Stepwise mutation of a minibinder against the acyl-CoA thioesterase YbgC

The target was the acyl-CoA thioesterase YbgC from Alphaproteobacteria.

Target sequence: MNKSTSGASAEGIHIYPVRVYYEDTDAAGIVYYANYLKYAERARTEMLRDLGTENARLMKTEGLAFAVRRCGVDFFKPARLDDLLSVETRLIDIGGASVVADQRVKRDNAELVRMELKLACLSLDGRPARLPAAVKTRLEEFRGNVHSKKQ

Starting binder sequence: SSEITIEFEYENDVELTVRDKDGEELPAEAKKVDGKWVATLPVIPGANFTIELEVINEHGEELEVKISAGDISAKDLKELLRALLDLLLNS

Backbone model:
């Protein structure tokens, strides 16, 4: 079942569901801290896919990739085996060669982990590169949906 | 007192700051030994803390990691920091 097809982008928030499995947890059934980074990366990948600019397409057609340049993480409460989590992604800022994302891992509206990431757009040789105009426009439209609902 | 030590390779300078929940600096250091960075930082069981790591890459960009957590084991913190360093330094 494809869980990434929901209309979660309607308010500038993308939602990616994650079920916690044994492989994600330690012997006490608590999710390894580093796995939240993997959940967040999957969520960003699916957000980009829904916007029509997934990572593989960007690499193949534009010779570009995103890399994390800044990562802030707040751990409030642990996730446990068999929890159904939601990873919410919102774009805070969109620059010419960078994007800032706010990502939150939730269980039943309880915020377990909060992340803020700055992603740089890079050419394949690792040097900064500008976001293609079409990509930047799609990201801005996604981010702007929050403001369009204030009428 | 408990400490964790993390080794990683990086050509540029690395600055490490560790603070408790009140913002007070804790003893921590990062130094280059035989071409590798060695970061040593405290582990305080049951306490909240913030770890800040700042690095400037080969393109002059400032890289930053901030972690706020409580009740994390030394093993889990070491693995988390290694994953974050891999994310930032080897991307």
């Amino acid at each position: 079942m494809n869980k990434s097809t929901s209309g979660a982008s309607a308010e500038g928030i993308h939602i990616y569901p994650v079920r916690v499995y044994y492989e994600d947890t330690d012997a006490a059934g608590i999710v390894y801290y580093a796995n939240y980074l993997k959940y967040a990366e999957r969520a960003r990948t699916e957000m980009l896919r829904d916007l029509g600019t997934e990572n593989a397409r960007l690499m193949k057609t534009e010779g570009l990739a995103f890399a994390v340049r800044r990562c802030g993480v707040d751990f409030f409460k642990p996730a446990r085996l068999d929890d159904l989590l939601s990873v919410e992604t919102r774009l805070i800022d969109i620059g010419g060669a960078s994007v800032v994302a706010d990502q939150r891992v939730k269980r039943d509206n309880a915020e377990l982990v909060r992340m803020e990431l700055k992603l740089a757009c890079l050419s394949l040789d690792g040097r900064p590169a500008r976001l293609p105009a079409a990509v930047k426009t799609r990201l801005e439209e996604f981010r702007g949906n929050v403001h369009s609902k204030k009428q | 007192s408990s400490e964790i030590t993390i080794e990683f390779e990086y050509e540029n300078d690395v600055e490490l700051t560790v603070r408790d929940k009140d913002g007070e600096e804790l003893p921590a250091e990062a130094k280059k030994v035989d071409g590798k960075w060695v970061a040593t930082l405290p582990v305080i069981p049951g306490a909240n803390f913030t770890i800040e790591l700042e690095v400037i890459n080969e393109h002059g960009e400032e890289l930053e990691v901030k972690i706020s957590a409580g009740d994390i084991s030394a093993k889990d913190l070491k693995e988390l920091l290694r994953a974050l360093l891999d994310l930032l330094l080897n991307s």

All structures and mutational effects described here were computed, and none was measured experimentally.

Step 1. In the starting binder, which served as the first parent, Glu61 was mutated to Arg and Ile67 to Met. Both lay on strand 6, which paired with a target strand; Glu61 had formed a salt bridge with target Arg69, and Ile67 had rested against target Phe75. Following these mutations, the complex showed impaired predicted binding. Arg61 lay against Arg69, Met67 only grazed target Val73, and binder Glu64 lost its backbone hydrogen bond to Arg69. Charge repulsion and poorer packing may both have contributed, and the pair was discarded.

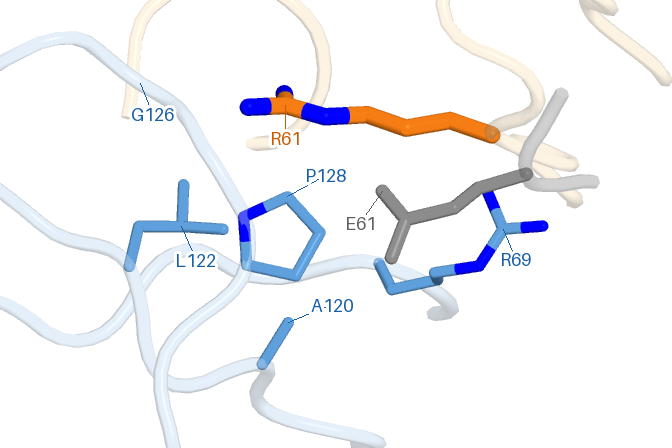
Glu61 to Arg, with the old side chain in gray, the new one in orange, and target Arg69, Ala120, Leu122, Gly126 and Pro128 in blue. These views use one predicted model apiece and draw its polar contacts as dashes; the text counts only contacts that most of the models share.

Step 2. Binder Leu80, which packed from helix 1 against target Tyr33 and Phe75, was mutated to Glu. With Glu80 in place, the target was predicted to be engaged less well than by the parent. The binder shifted, and Glu80 contacted target Tyr32 and Tyr33, hydrogen bonding to the latter's backbone but no longer reaching Phe75. A carboxylate probably suited this aromatic patch poorly. Leu80 was retained.

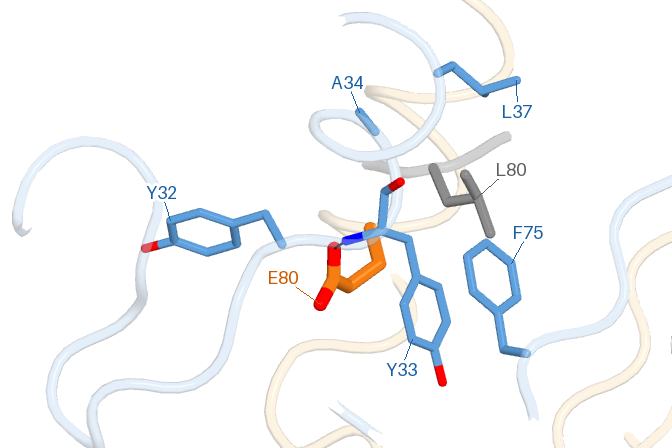
Leu80 to Glu, with target Tyr32, Tyr33, Ala34, Leu37 and Phe75.

Step 3. Binder Asp76 and Leu80 were both mutated to Tyr. Both had touched target Tyr33, with Asp76 also near target Asp26 and Leu80 against Phe75. The variant was compared with the parent, and its modelled binding was judged far worse. No reliable binding arrangement emerged, so new contacts could not be assigned. Two added rings may have crowded the helix against the target, and neither was kept.

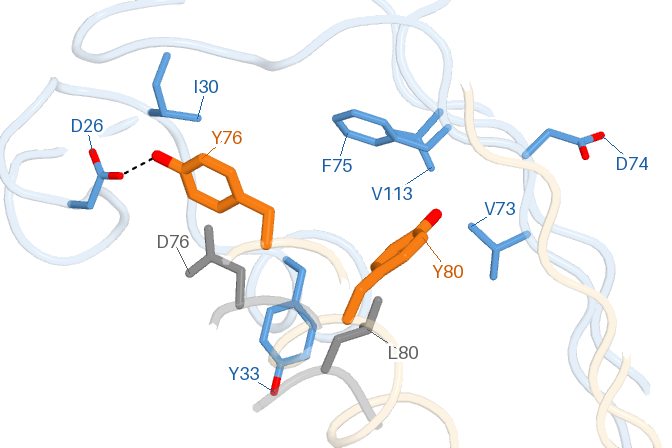
Asp76 to Tyr and Leu80 to Tyr, with target residues including Asp26, Ile30, Tyr33 and Phe75.

Step 4. Glu79 in the binder helix, which only brushed target Tyr32, was mutated to His. There was reason to expect weaker binding from this mutation, and it was dropped. His79 made marginal contact with target Tyr32 and Ala34, a change too small to explain the result.

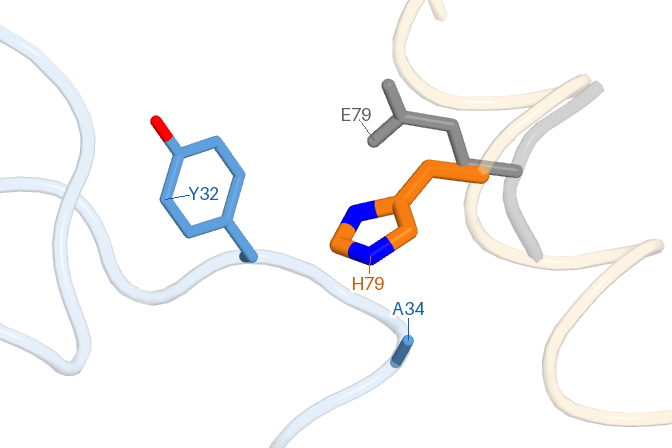
Glu79 to His, with target Tyr32 and Ala34.

Step 5. His59, in a binder loop that grazed target Gly126, was mutated to Asp. Following this mutation, predicted binding was essentially unchanged, and the parent was retained. Asp59 made no lasting contact with the target, suggesting that this peripheral position contributed little.

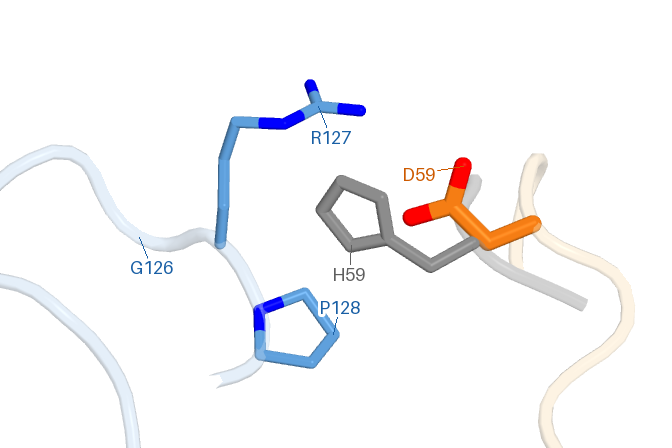
His59 to Asp, with target Gly126, Arg127 and Pro128.

Step 6. Binder Glu62 was mutated to Ser and Ser68 to Phe. Glu62 had scarcely reached target Arg69, whereas Ser68 had paired with the backbone of target Val73 and Phe75 and hydrogen bonded to Asp74. With both mutations in place, modelled engagement was worse than for the parent, and they were discarded. Phe68 preserved the backbone pairing and lay against Asp74 without the hydrogen bond, while Ser62 remained marginal. Binder Ala69 lost contact with Phe75, so the ring may have disturbed local packing, although its effect was not isolated.

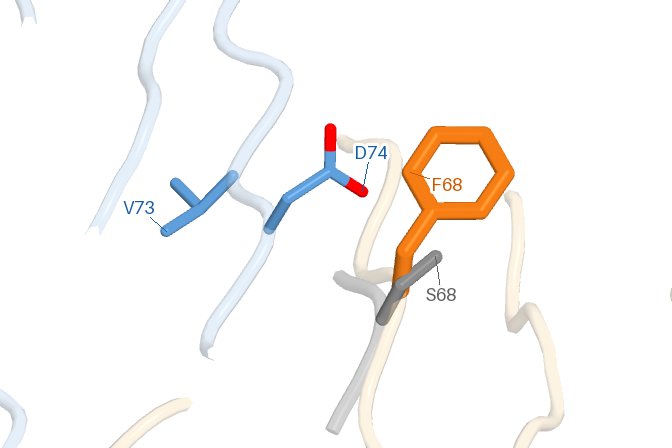
Ser68 to Phe, with target Val73 and Asp74.

Step 7. Asn57 on binder strand 5, in glancing contact with target Arg69, was mutated to Glu. Against the parent, the variant's computed binding was judged better, and it became the new parent. Glu57 had no persistent target contact, and binder Ser68 lost its hydrogen bond to target Asp74. The contacts did not account for the gain, though longer-range attraction to target Arg69 and Arg70 was a possibility.

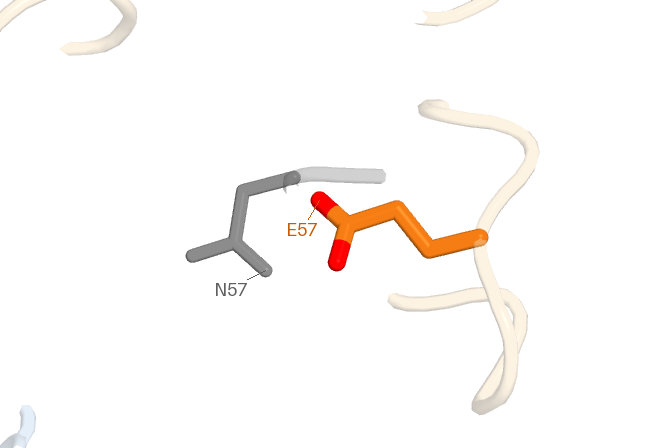
Asn57 to Glu, with the old binder superposed on the new pose and no target residue near enough to draw.

Step 8. Binder Ile67 was mutated to Trp and Ser91 to Val. In this parent, Ile67 lightly touched target Val73 and Phe75, while the terminal Ser91 lay against target Ala67 and hydrogen bonded to the Val68 backbone. Much weaker binding was expected of the variant, which could not be placed confidently on the target and was rejected. Excess bulk on the pairing strand, loss of the serine hydroxyl, or both could have been responsible.

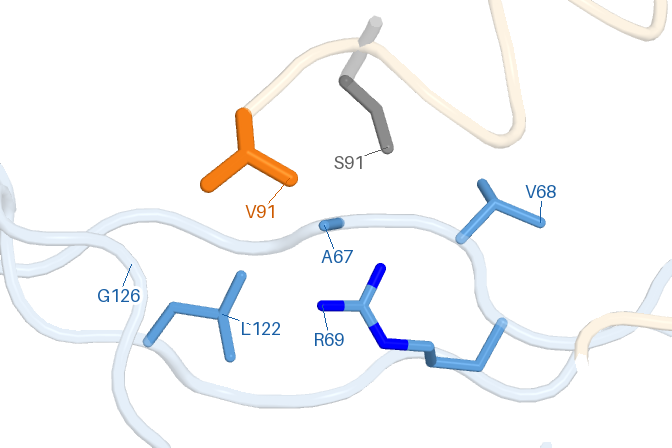
Ser91 to Val, with target Ala67, Val68, Arg69, Leu122 and Gly126.

Step 9. Val43, a binder loop residue without stable target contact, was mutated to Pro. Following the mutation, the complex showed about the same predicted binding. Pro43 likewise stayed out of the interface, which probably explained its tolerance. It was not carried forward.

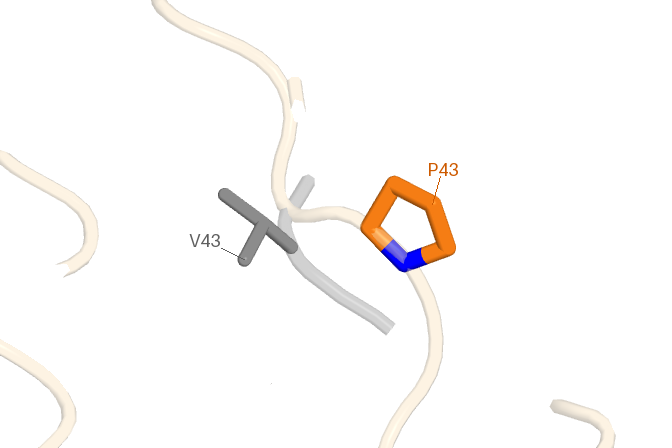
Val43 to Pro, with no target residue near enough to draw.

Step 10. Binder Val65 was mutated to Ala and Ala83 to Tyr. Val65 on strand 6 had just reached target Cys71, and Ala83 on the helix had grazed target Ala34 and Leu37. With these mutations in place, the target was predicted to be engaged better than by the parent, and both were carried forward. Tyr83 packed against Ala34, Leu37 and Lys38 of the target helix, and binder Leu80 gained contact with Ala34, while Ala65 still only brushed Cys71. The ring plausibly filled unused space between the helices, but the smaller residue at 65 may also have helped.

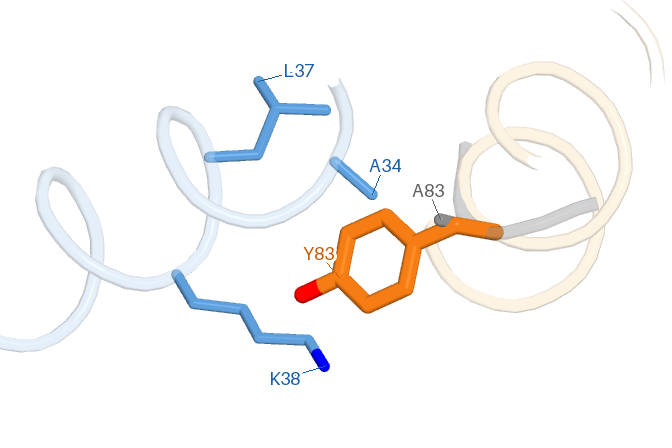
Ala83 to Tyr, with target Ala34, Leu37 and Lys38.

Step 11. Binder Glu61, salt-bridged to target Arg69, was mutated to Asp, and Ala65, at the edge of target Cys71, to Leu. The variant's predicted binding was judged worse than that of the parent, which was retained. Leu65 packed against Cys71, but Asp61 lost hold of Arg69, and binder Ser91 lost its hydrogen bond to target Val68. Aspartate was probably too short to sustain the salt bridge, although crowding by Leu65 could not be excluded.

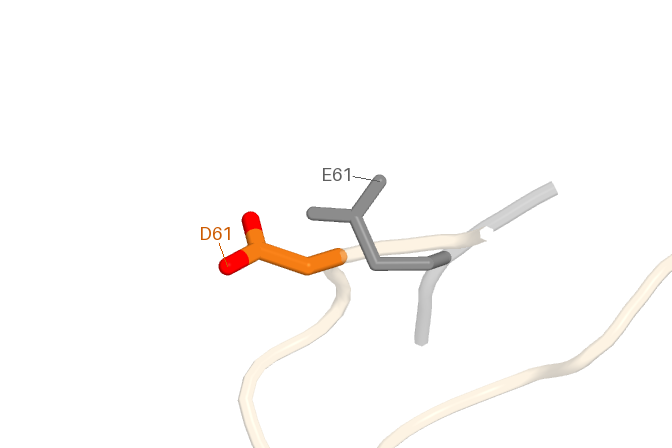
Glu61 to Asp, with the old binder superposed on the new pose and no target residue near enough to draw.

Step 12. Binder Glu79 was mutated to Ala and Leu80 to Tyr. Glu79 had no consistent target contact in this parent, whereas Leu80 sat against target Tyr33, Ala34 and Phe75. There was reason to expect far weaker binding, and the pair was dropped. No dependable model of the complex was obtained. As in step 3, tyrosine may have been too large for position 80, but neither step tested it alone.

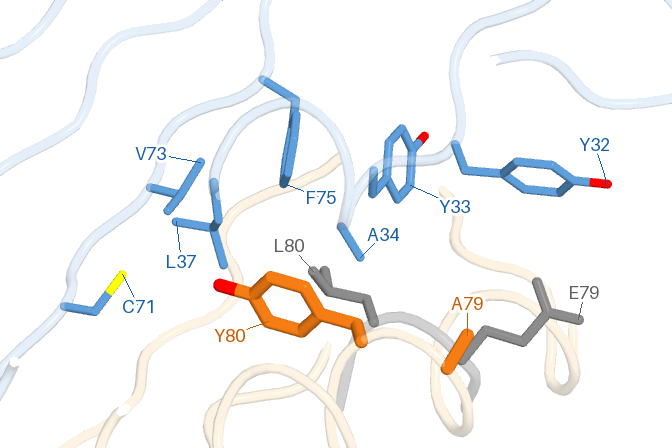
Glu79 to Ala and Leu80 to Tyr, with target residues including Tyr33, Ala34, Leu37 and Phe75.

Step 13. Binder Leu80, still against target Tyr33, Ala34 and Phe75, was mutated to Trp. Following this single mutation, predicted binding was severely impaired, and the binder had no well-defined placement. Together with the Glu and Tyr variants, this suggested that the site required a nonpolar side chain of moderate size. Leu80 was kept.

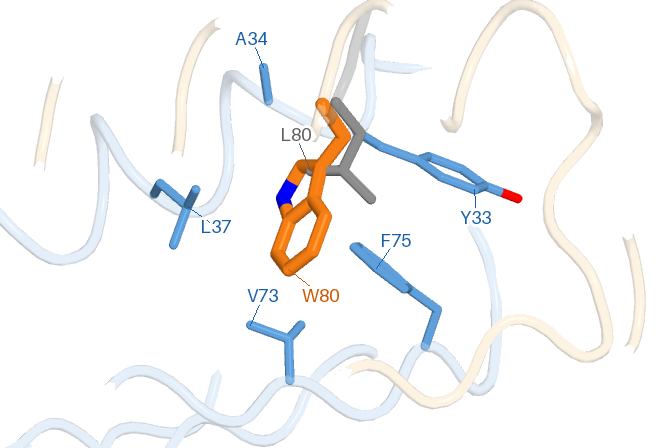
Leu80 to Trp, with target Tyr33, Ala34, Leu37, Val73 and Phe75.

Step 14. Leu88, near the end of the binder helix and in contact with target Val68 and Arg69, was mutated to Gln. With Gln88 in place, modelled engagement was far poorer than for the parent, and the mutation was rejected. Gln88 still touched Val68 and hydrogen bonded to the Arg69 backbone, but binder Ser91 lost its bond to Val68. The new polar contact apparently did not compensate for that loss and the removal of a hydrophobic side chain.

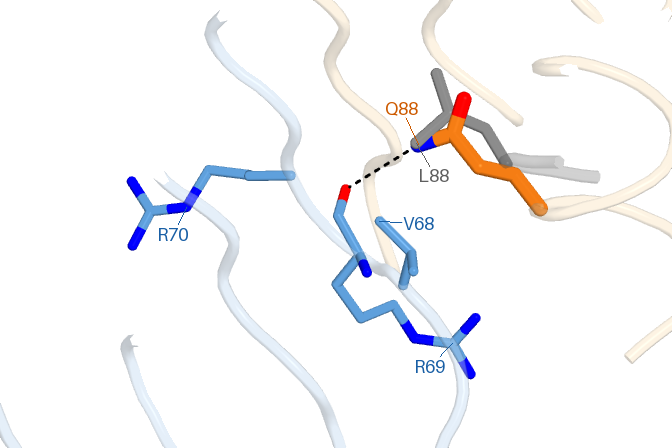
Leu88 to Gln, with target Val68, Arg69 and Arg70.

Step 15. Binder Asp76, which lay against target Tyr33 and near the like-charged target Asp26, was mutated to Asn. The variant was assessed against the parent, and its computed binding was judged better, so it became the parent. Asn76 hydrogen bonded to Asp26 and the Tyr33 backbone and rested against target Tyr32, while binder Ile67 regained its packing with target Phe75. The neutral amide probably replaced a repulsion with hydrogen bonds at almost no change in size.

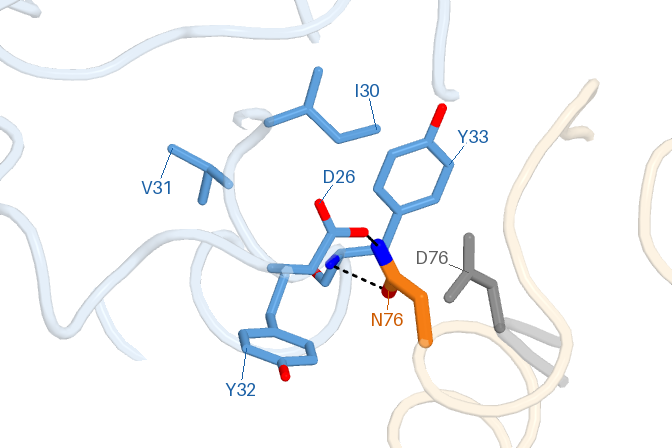
Asp76 to Asn, with target Asp26, Ile30, Val31, Tyr32 and Tyr33.

Step 16. Leu87 in the binder helix, which contacted target Val68, was mutated to Met. The mutation was expected to make binding much weaker and was not kept. Met87 reached both Val68 and Cys71 of the target, but the bond from binder Ser91 to Val68 disappeared. The longer side chain may have unsettled the helix end, although the contacts hardly explained so large an effect.

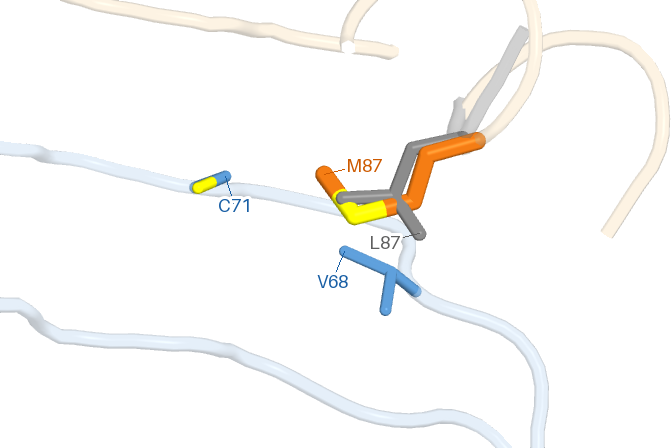
Leu87 to Met, with target Val68 and Cys71.

Step 17. Binder Leu87 was mutated to Pro and Ser91 to Ala. Both had engaged target Val68, the first by packing and the second by a hydrogen bond to its backbone. Following these mutations, predicted binding was greatly impaired, no credible arrangement was found, and the parent was retained. Proline probably disrupted the helix, and removal of the serine hydroxyl may have added to the loss.

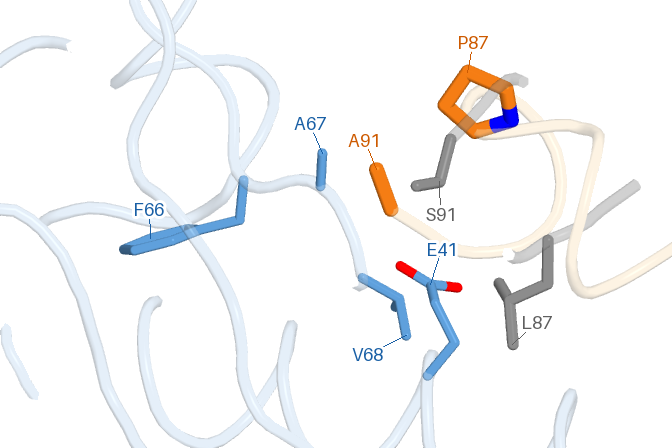
Leu87 to Pro and Ser91 to Ala, with the variant superposed on the earlier design's pose beside target Glu41, Phe66, Ala67 and Val68.

Step 18. Lys31 on binder strand 3, which had no sustained target contact, was mutated to Ile. With Ile31 in place, the target was predicted to be engaged far less well, and the mutation was discarded. Ile31 also stayed clear of the target. Binder Ser91 lost its bond to target Val68, but the contacts offered no clear link between the mutation and the large decline.

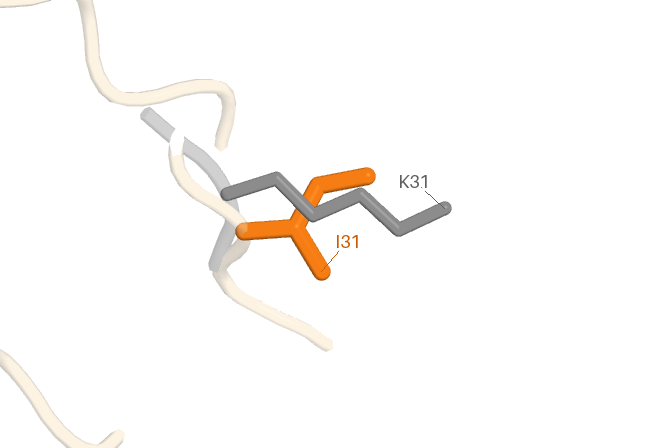
Lys31 to Ile, with the old binder superposed on the new pose and no target residue near enough to draw.

The best design was that of step 15, which carried Asn57 to Glu, Val65 to Ala, Asp76 to Asn and Ala83 to Tyr. Its predicted binding was far better than that of the starting binder, and its interface was modelled with confidence.

Final binder sequence: SSEITIEFEYENDVELTVRDKDGEELPAEAKKVDGKWVATLPVIPGANFTIELEVIEEHGEELEAKISAGDISAKNLKELLRYLLDLLLNS

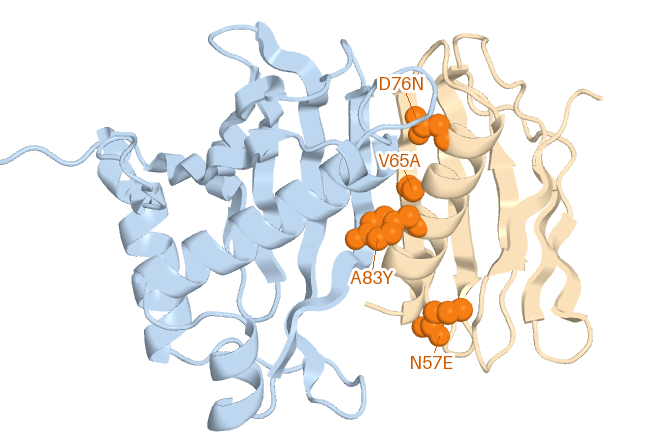
The final complex, with the target in pale blue, the binder in pale orange and the side chains that differ from the start as orange spheres.

Overall, the predictions favored a binder that paired one strand with the target and packed a helix alongside it. Binder residues 64, 66 and 68 supplied backbone hydrogen bonds to target Arg69, Cys71, Val73 and Phe75. Glutamates at binder positions 61 and 64 formed salt bridges with target Arg69 and Arg70, while the nonpolar Leu63, Ile67 and Ala69 added packing. Glutamate was also preferred at binder position 57, without a direct contact.

On the binder helix, the predictions favored a neutral hydrogen-bond donor at 76 facing target Asp26, and tyrosine at 83 against target Ala34, Leu37 and Lys38, introduced together with alanine at 65. Leucines at 80, 84, 87 and 88 covered the hydrophobic surface formed by target Tyr33, Leu37, Val68 and Phe75. Binder Ser91 held the Val68 backbone through a bond that several poorer variants lacked. The predictions disfavored an acid at 76, an acid or large ring at 80, histidine at 79, methionine at 87, glutamine at 88 and, away from the interface, isoleucine at 31. Evidence from paired mutations also argued against shortening or reversing the charge of Glu61, placing large rings at 67 or 68, and introducing proline into the helix.